A nanobody against a Clostridium FeoA-like protein

The target was the ferrous iron transporter FeoA-like domain-containing protein from Clostridium.

Target sequence: MTIYNMKVGQTGTVRDIIGDPRLAKRLKALGCVKGTQVKIKLVAPLGDPILISFRGFDLAIRKNDAKNIYLNV

Starting nanobody, numbered sequentially along the chain: QVQLVESGGGLVQVGGSLRLSCVVSGSDVDLLYLGWYRQAPGKRREMVADIFNSGSTRYAGSVKGRFTISRDNAKKTSYLQMNNVKPEDTGVYYCRLIWMGSYWGQGTQVTVSS

Predicted structure:
Amino acid sequence: MTIYNMKVGQTGTVRDIIGDPRLAKRLKALGCVKGTQVKIKLVAPLGDPILISFRGFDLAIRKNDAKNIYLNV
Amino acid sequence: QVQLVESGGGLVQVGGSLRLSCVVSGSDVDLLYLGWYRQAPGKRREMVADIFNSGSTRYAGSVKGRFTISRDNAKKTSYLQMNNVKPEDTGVYYCRLIWMGSYWGQGTQVTVSS
Repeated sequence: MTIYNMKVGQTGTVRDIIGDPRLAKRLKALGCVKGTQVKIKLVAPLGDPILISFRGFDLAIRKNDAKNIYLNV
Repeated sequence: QVQLVESGGGLVQVGGSLRLSCVVSGSDVDLLYLGWYRQAPGKRREMVADIFNSGSTRYAGSVKGRFTISRDNAKKTSYLQMNNVKPEDTGVYYCRLIWMGSYWGQGTQVTVSS
């Protein structure tokens, strides 16, 4: 299940981040790696962006990046 | 490296209008989420309004119909138009960017006088 397919309030743990290695590098630098618990905080009206939180940090993710982040729910 | 600078605060009479500005600086910044928050003395910082890269907006119930958030992407600026201000609108107003973290300005004081 990708972040794009999730609803506000749902949580999951990062399973895999695919596609763009720049996305994975940015998330790793913020401490978001395999096993990190993520919560969906807000989904903008067109599904873009999606706001998530982990470890007390908030992040805005573009729709296309959210399609590349897989969670275990 | 990312900086947010608020301006336009000051003294305004009850029922009056004031326009706040927030300029975002920094290279390669993606303005996905821009928000305005406020904090009165002794109270928590609260969301007032926000605007997404799509142009979609949200408002706190206490300001809906009186305040308008907007953005100018060319100037990397968000605006808060405050109309029909009330004493409870007094506080420090902060702009917020959410991108690769949450970024805040230093705040601008708005004081509503009767």

All structures and binding changes described here were computed, not measured.

The first candidate, bearing D30W, I98S, G101Y and S102N, was predicted to stick far worse than the starting nanobody, which remained the template, the best design so far. No reliable pose emerged. The mutations removed both the charge that paired binder D30 with target R62 and the hydrophobic side chain lying against target D58, L59 and A60; either loss could have mattered.

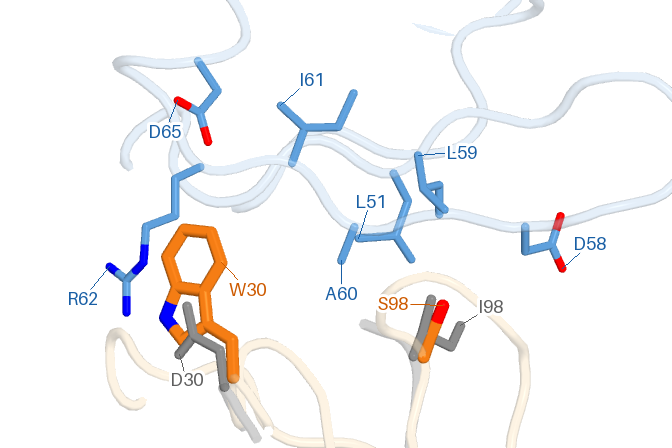
I98S and D30W overlaid on the template's pose, with old side chains gray, new ones orange and target residues, including D58, A60 and R62, blue. Each close-up shows one of several predicted models, with close polar atoms joined by dashes; only those that persist from model to model count as bonds in the text.

Judged against the template, the L32A and I98V candidate had a firmer modelled hold. In CDR1, A32 kept the contact with target P49 but gave up A60 and R62, against which binder W99 now settled. In CDR3, V98 retained the isoleucine's partners and added target L51. The smaller side chains may have let the loops seat better. This candidate became the template.

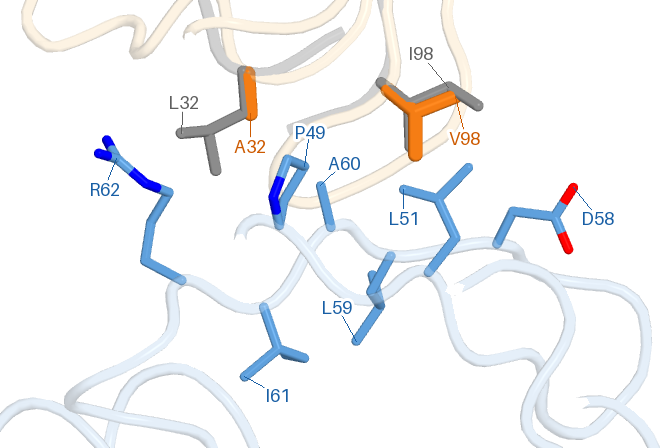
I98V and L32A beside target P49, L51, A60 and R62.

With D30S, V98L, M100F and S102T in place, predicted binding fell steeply, and the complex could not be modelled with confidence. Serine could not sustain the salt bridge to target R62, and leucine may have fitted the valine's site poorly, but neither effect was isolated.

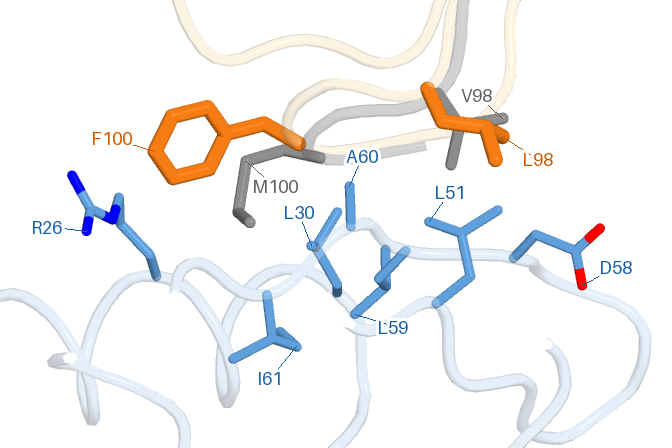
M100F and V98L on the template's pose, near target L30, L59 and A60.

For A32K and Y33K, the predicted outcome was a large loss of affinity, with no dependable pose. The replaced CDR1 residues had touched target P49 and L51, a nonpolar patch probably ill suited to two positive charges.

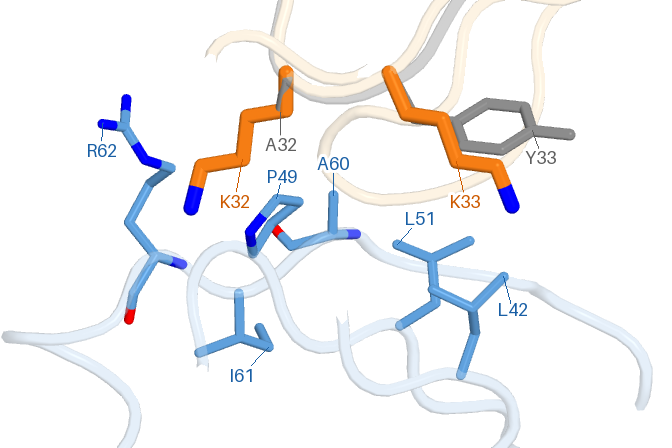
A32K and Y33K superimposed near target P49 and L51.

Against the template, R96Y with G101L likely lost heavily on computed binding. Tyrosine could not replace the salt bridge from binder R96 to target D58, while leucine added bulk where glycine had only grazed target D58 and L59. The pose was too uncertain to separate these explanations.

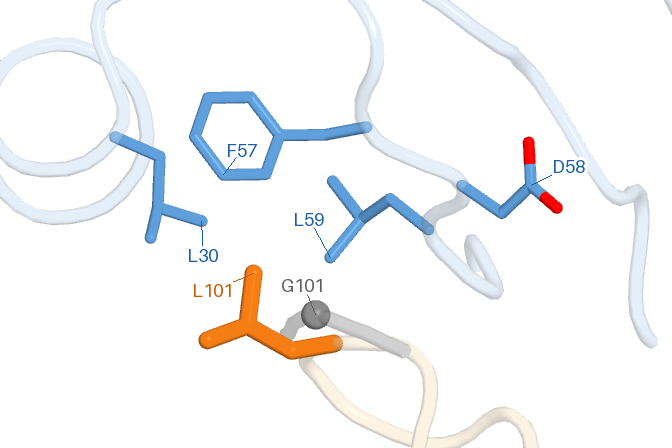
G101L near target L30, F57, D58 and L59.

The binder bearing D30S, V98G, W99Y and M100F was expected to stick much more weakly than the template, and its placement was unresolved. It gave up the charge facing target R62 and the valine's packing, and shrank the ring resting on target A60 and R62. Several supports may have weakened together.

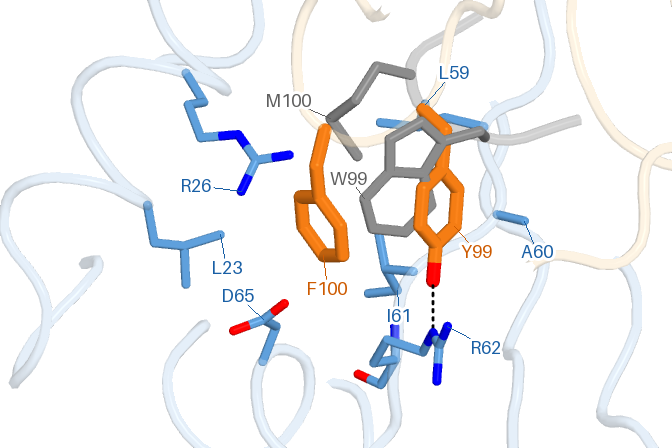
M100F and W99Y near target R26, L59, A60 and R62.

The V98K candidate's computed hold was far looser than the template's. Although no convincing pose emerged, this single mutation suggested that the site formed by target L51, D58, L59 and A60 could not accommodate a long, charged side chain, despite the nearby aspartate.

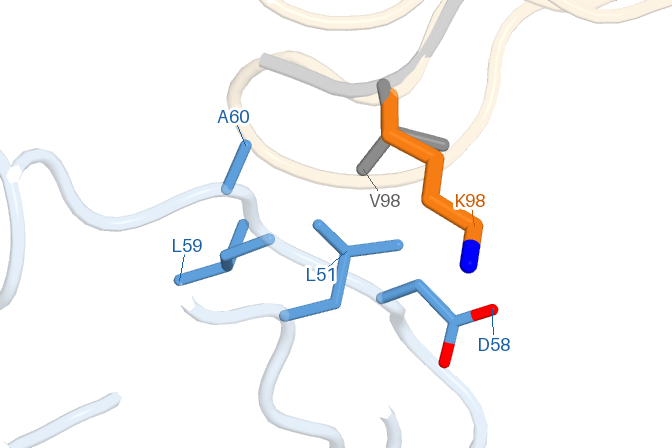
V98K overlaid beside target L51, D58, L59 and A60.

With S54D in place, predicted binding rose. The CDR2 serine had made no lasting contact, whereas aspartate hydrogen-bonded to the backbone of target L46, G47 and D48 and nestled against L46 and D48. A bond between the two main chains also formed at D48, and binder N53 gained packing there. A carboxylate can accept hydrogen bonds from several backbone NH groups, which may explain why an acid suited a loop already containing one. The mutation was carried forward.

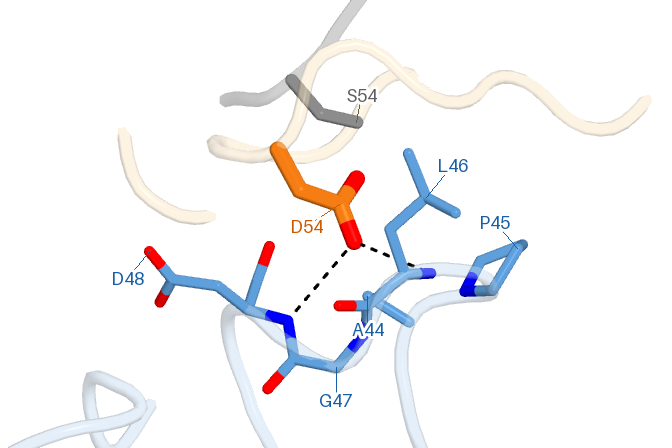
S54D beside the target loop from A44 to D48.

For Y33L with D54S, the prediction was a severe loss of affinity, without a trustworthy pose. Restoring serine removed the carboxylate that gripped the target loop, a plausible cause, although the ring against target L51 was replaced at the same time.

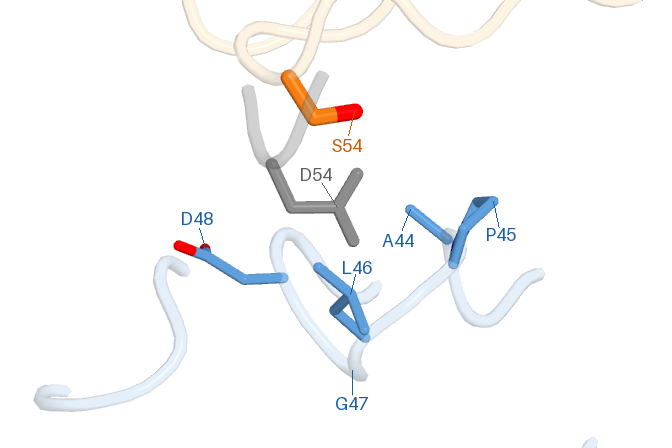
D54S beside target L46, G47 and D48.

Against the template, the combination of Y33L, N53M, M100F and S102T likely won on predicted binding. Binder M100 had leaned on target L30 alone; F100 reached L23, R26, L27 and L30 on the helix and L59 and I61 on the strand. Binder L33 still met target L51, M53 lay against target D48 and R62 without the asparagine's hydrogen bond, and T102 remained peripheral. Binder D30 gained packing against target R62, while R96 lost its salt bridge and V98 lost target L51 and D58.

Filling the largely hydrophobic pocket between helix and strand may have outweighed those losses, though none of these mutations was tested alone. M100F had also appeared in two unfavorable candidates, both altered at binder positions 30 and 98, so it did not suffice in every setting. All four mutations entered the template.

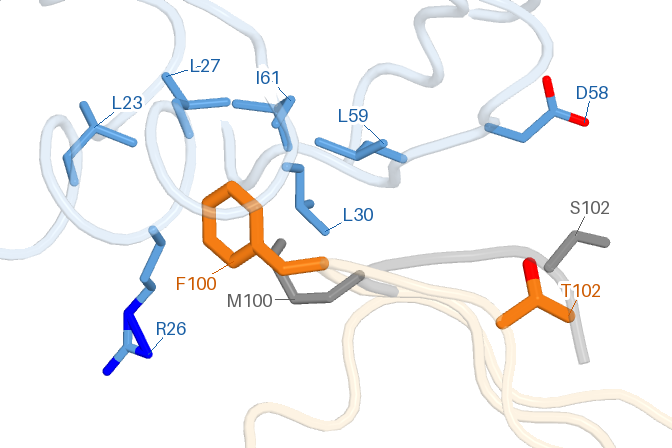
M100F and S102T with target L23, R26, L27, L30, D58, L59 and I61.

The binder bearing F52Y was predicted to stick far worse than this new template and could not be placed reliably. In CDR2, F52 had rested among target L42, A44, P45 and P49. The added hydroxyl may have been crowded there, or buried without a partner.

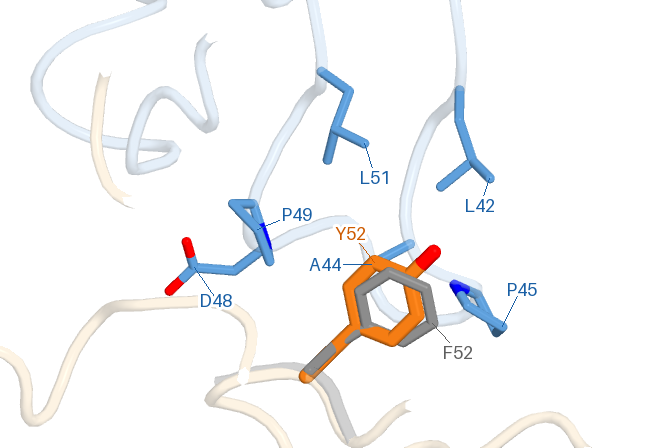
F52Y on the template's pose, among target L42, A44, P45 and P49.

Judged against the template, the M53N and D54S candidate had a much looser modelled hold. N53 touched only target R62, and S54 lost every bond to the target loop. A new salt bridge from binder D28 to target R22 did not compensate. Given the earlier gain from S54D alone, losing the aspartate probably explained much of the decline.

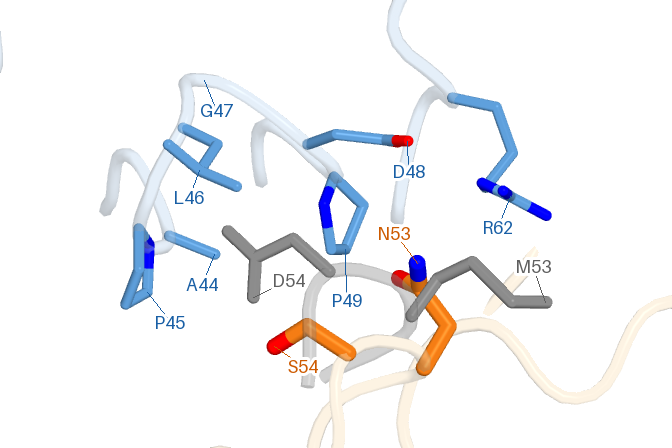
D54S and M53N near target L46, G47, D48 and R62.

With V98K introduced into the current template, computed binding fell sharply, again without a credible pose. The valine now contacted only target L59 and A60, yet its site apparently remained unsuited to lysine.

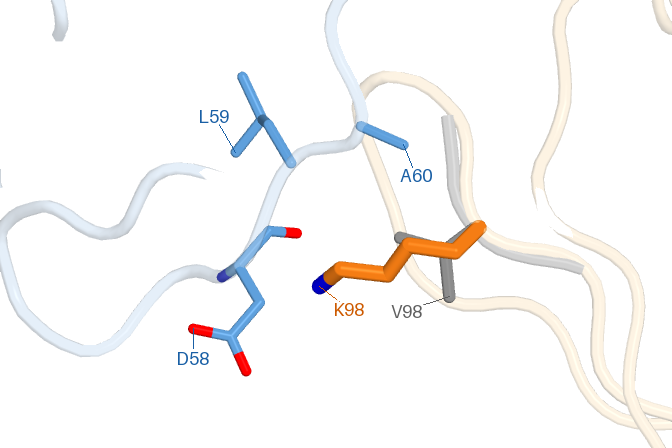
V98K superimposed beside target D58, L59 and A60.

For L33G and M53I, the expected outcome was a large loss of affinity, and the pose was uncertain. Glycine left no side chain to cover target L51, and the branched isoleucine may have followed the surface of target D48 and R62 less readily than the flexible methionine. Their separate effects remained unknown.

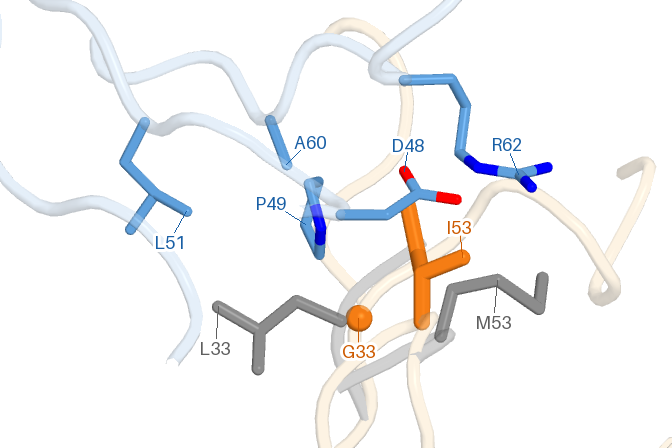
M53I and L33G on the template's pose, near target D48, L51 and R62.

Against the template, V98A likely lost by a wide margin on modelled binding. Alanine gave up target L59 and merely brushed A60, suggesting that the valine's two methyl groups were needed to reach the strand.

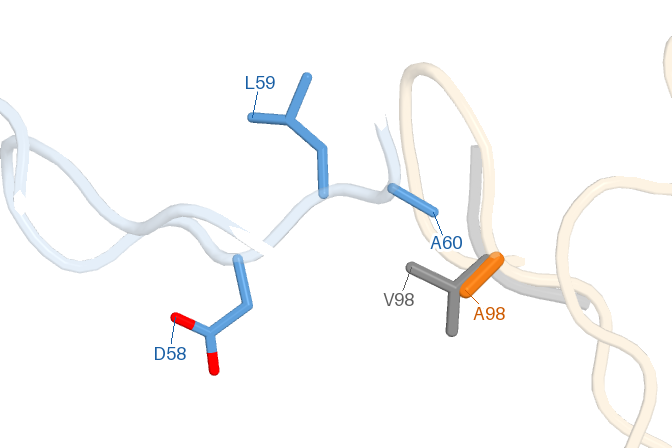
V98A beside target D58, L59 and A60.

The binder bearing G101Y was predicted to stick about as well as the template. The CDR3 glycine had only skimmed target D58 and L59, whereas tyrosine rested against target L30. The contacts did not explain why the added packing brought no clear gain, and the template kept its glycine.

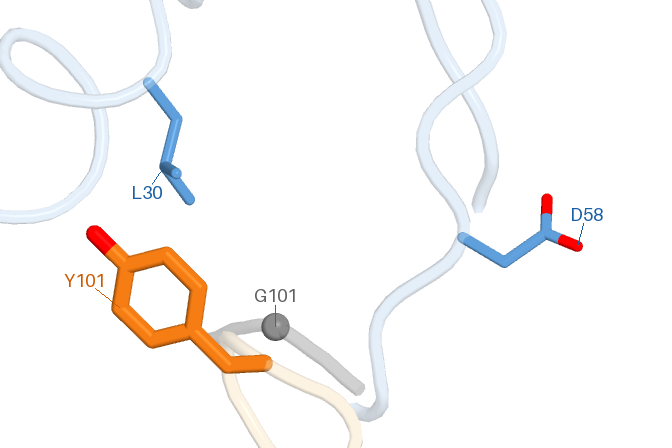
G101Y near target L30 and D58.

Judged against the template, the candidate with D28A, D54F, S56R and R58I had a far looser computed hold, and no dependable pose emerged. It removed the charge pairing binder D28 with target R26 and the carboxylate bonded to the backbone of target L46, G47 and D48. It also put a bulky arginine where serine had met target P45, and replaced binder R58, which had only grazed target L42. Losing D54 was again a plausible cause, though any of the four mutations could have contributed.

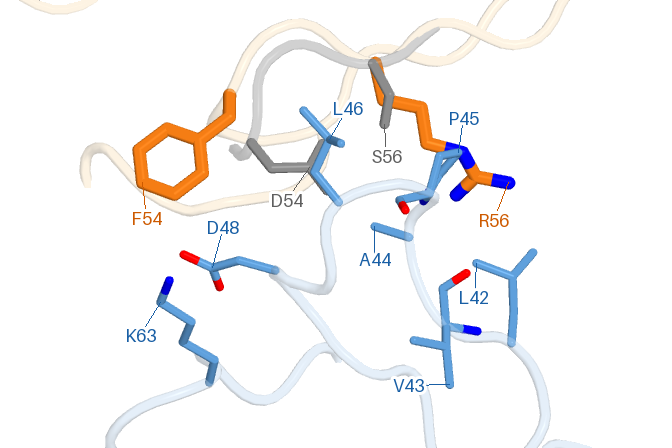
D54F and S56R overlaid near target P45, L46 and D48.

The best design overall was the tenth candidate, which carried L32A, Y33L, N53M, S54D, I98V, M100F and S102T. It was predicted to bind far better than the starting nanobody, and its interface was modelled with confidence.

Final sequence: QVQLVESGGGLVQVGGSLRLSCVVSGSDVDLALLGWYRQAPGKRREMVADIFMDGSTRYAGSVKGRFTISRDNAKKTSYLQMNNVKPEDTGVYYCRLVWFGTYWGQGTQVTVSS

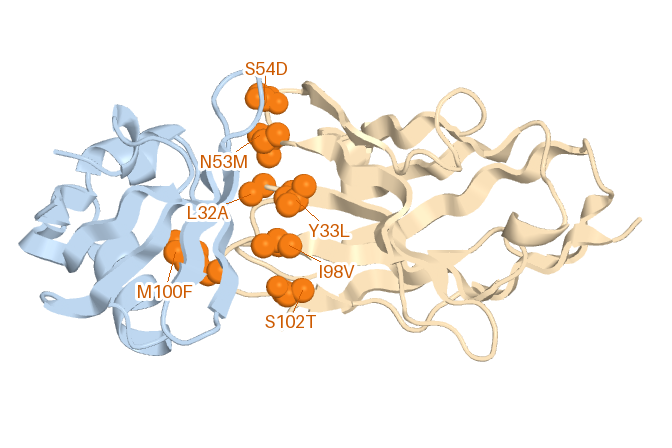
The whole final complex, with the target pale blue, the binder pale orange and the side chains that differ from the start as orange spheres.

The predictions favored a binder that covered two hydrophobic sites and gripped the backbone of a target loop. Binder F52 suited the patch at target L42, A44, P45 and P49, while binder F100, never tested alone, filled the pocket between the target's helix and strand. Aspartate at binder position 54 supplied the hydrogen bonds to target L46, G47 and D48. Along the strand, binder position 98 fared best with a compact, branched valine, beside the main-chain bond from binder W99 to target A60. Nonpolar binder A32 and L33 covered target P49 and L51, and the acids at binder positions 28 and 30 paired with target R26 and R62.

The predictions disfavored lysine or alanine at binder position 98 and an added hydroxyl at 52. With less certainty, because these mutations came in groups, they also argued against removing binder D30 or D54, placing positive charges at 32 and 33, or stripping the side chain from 33.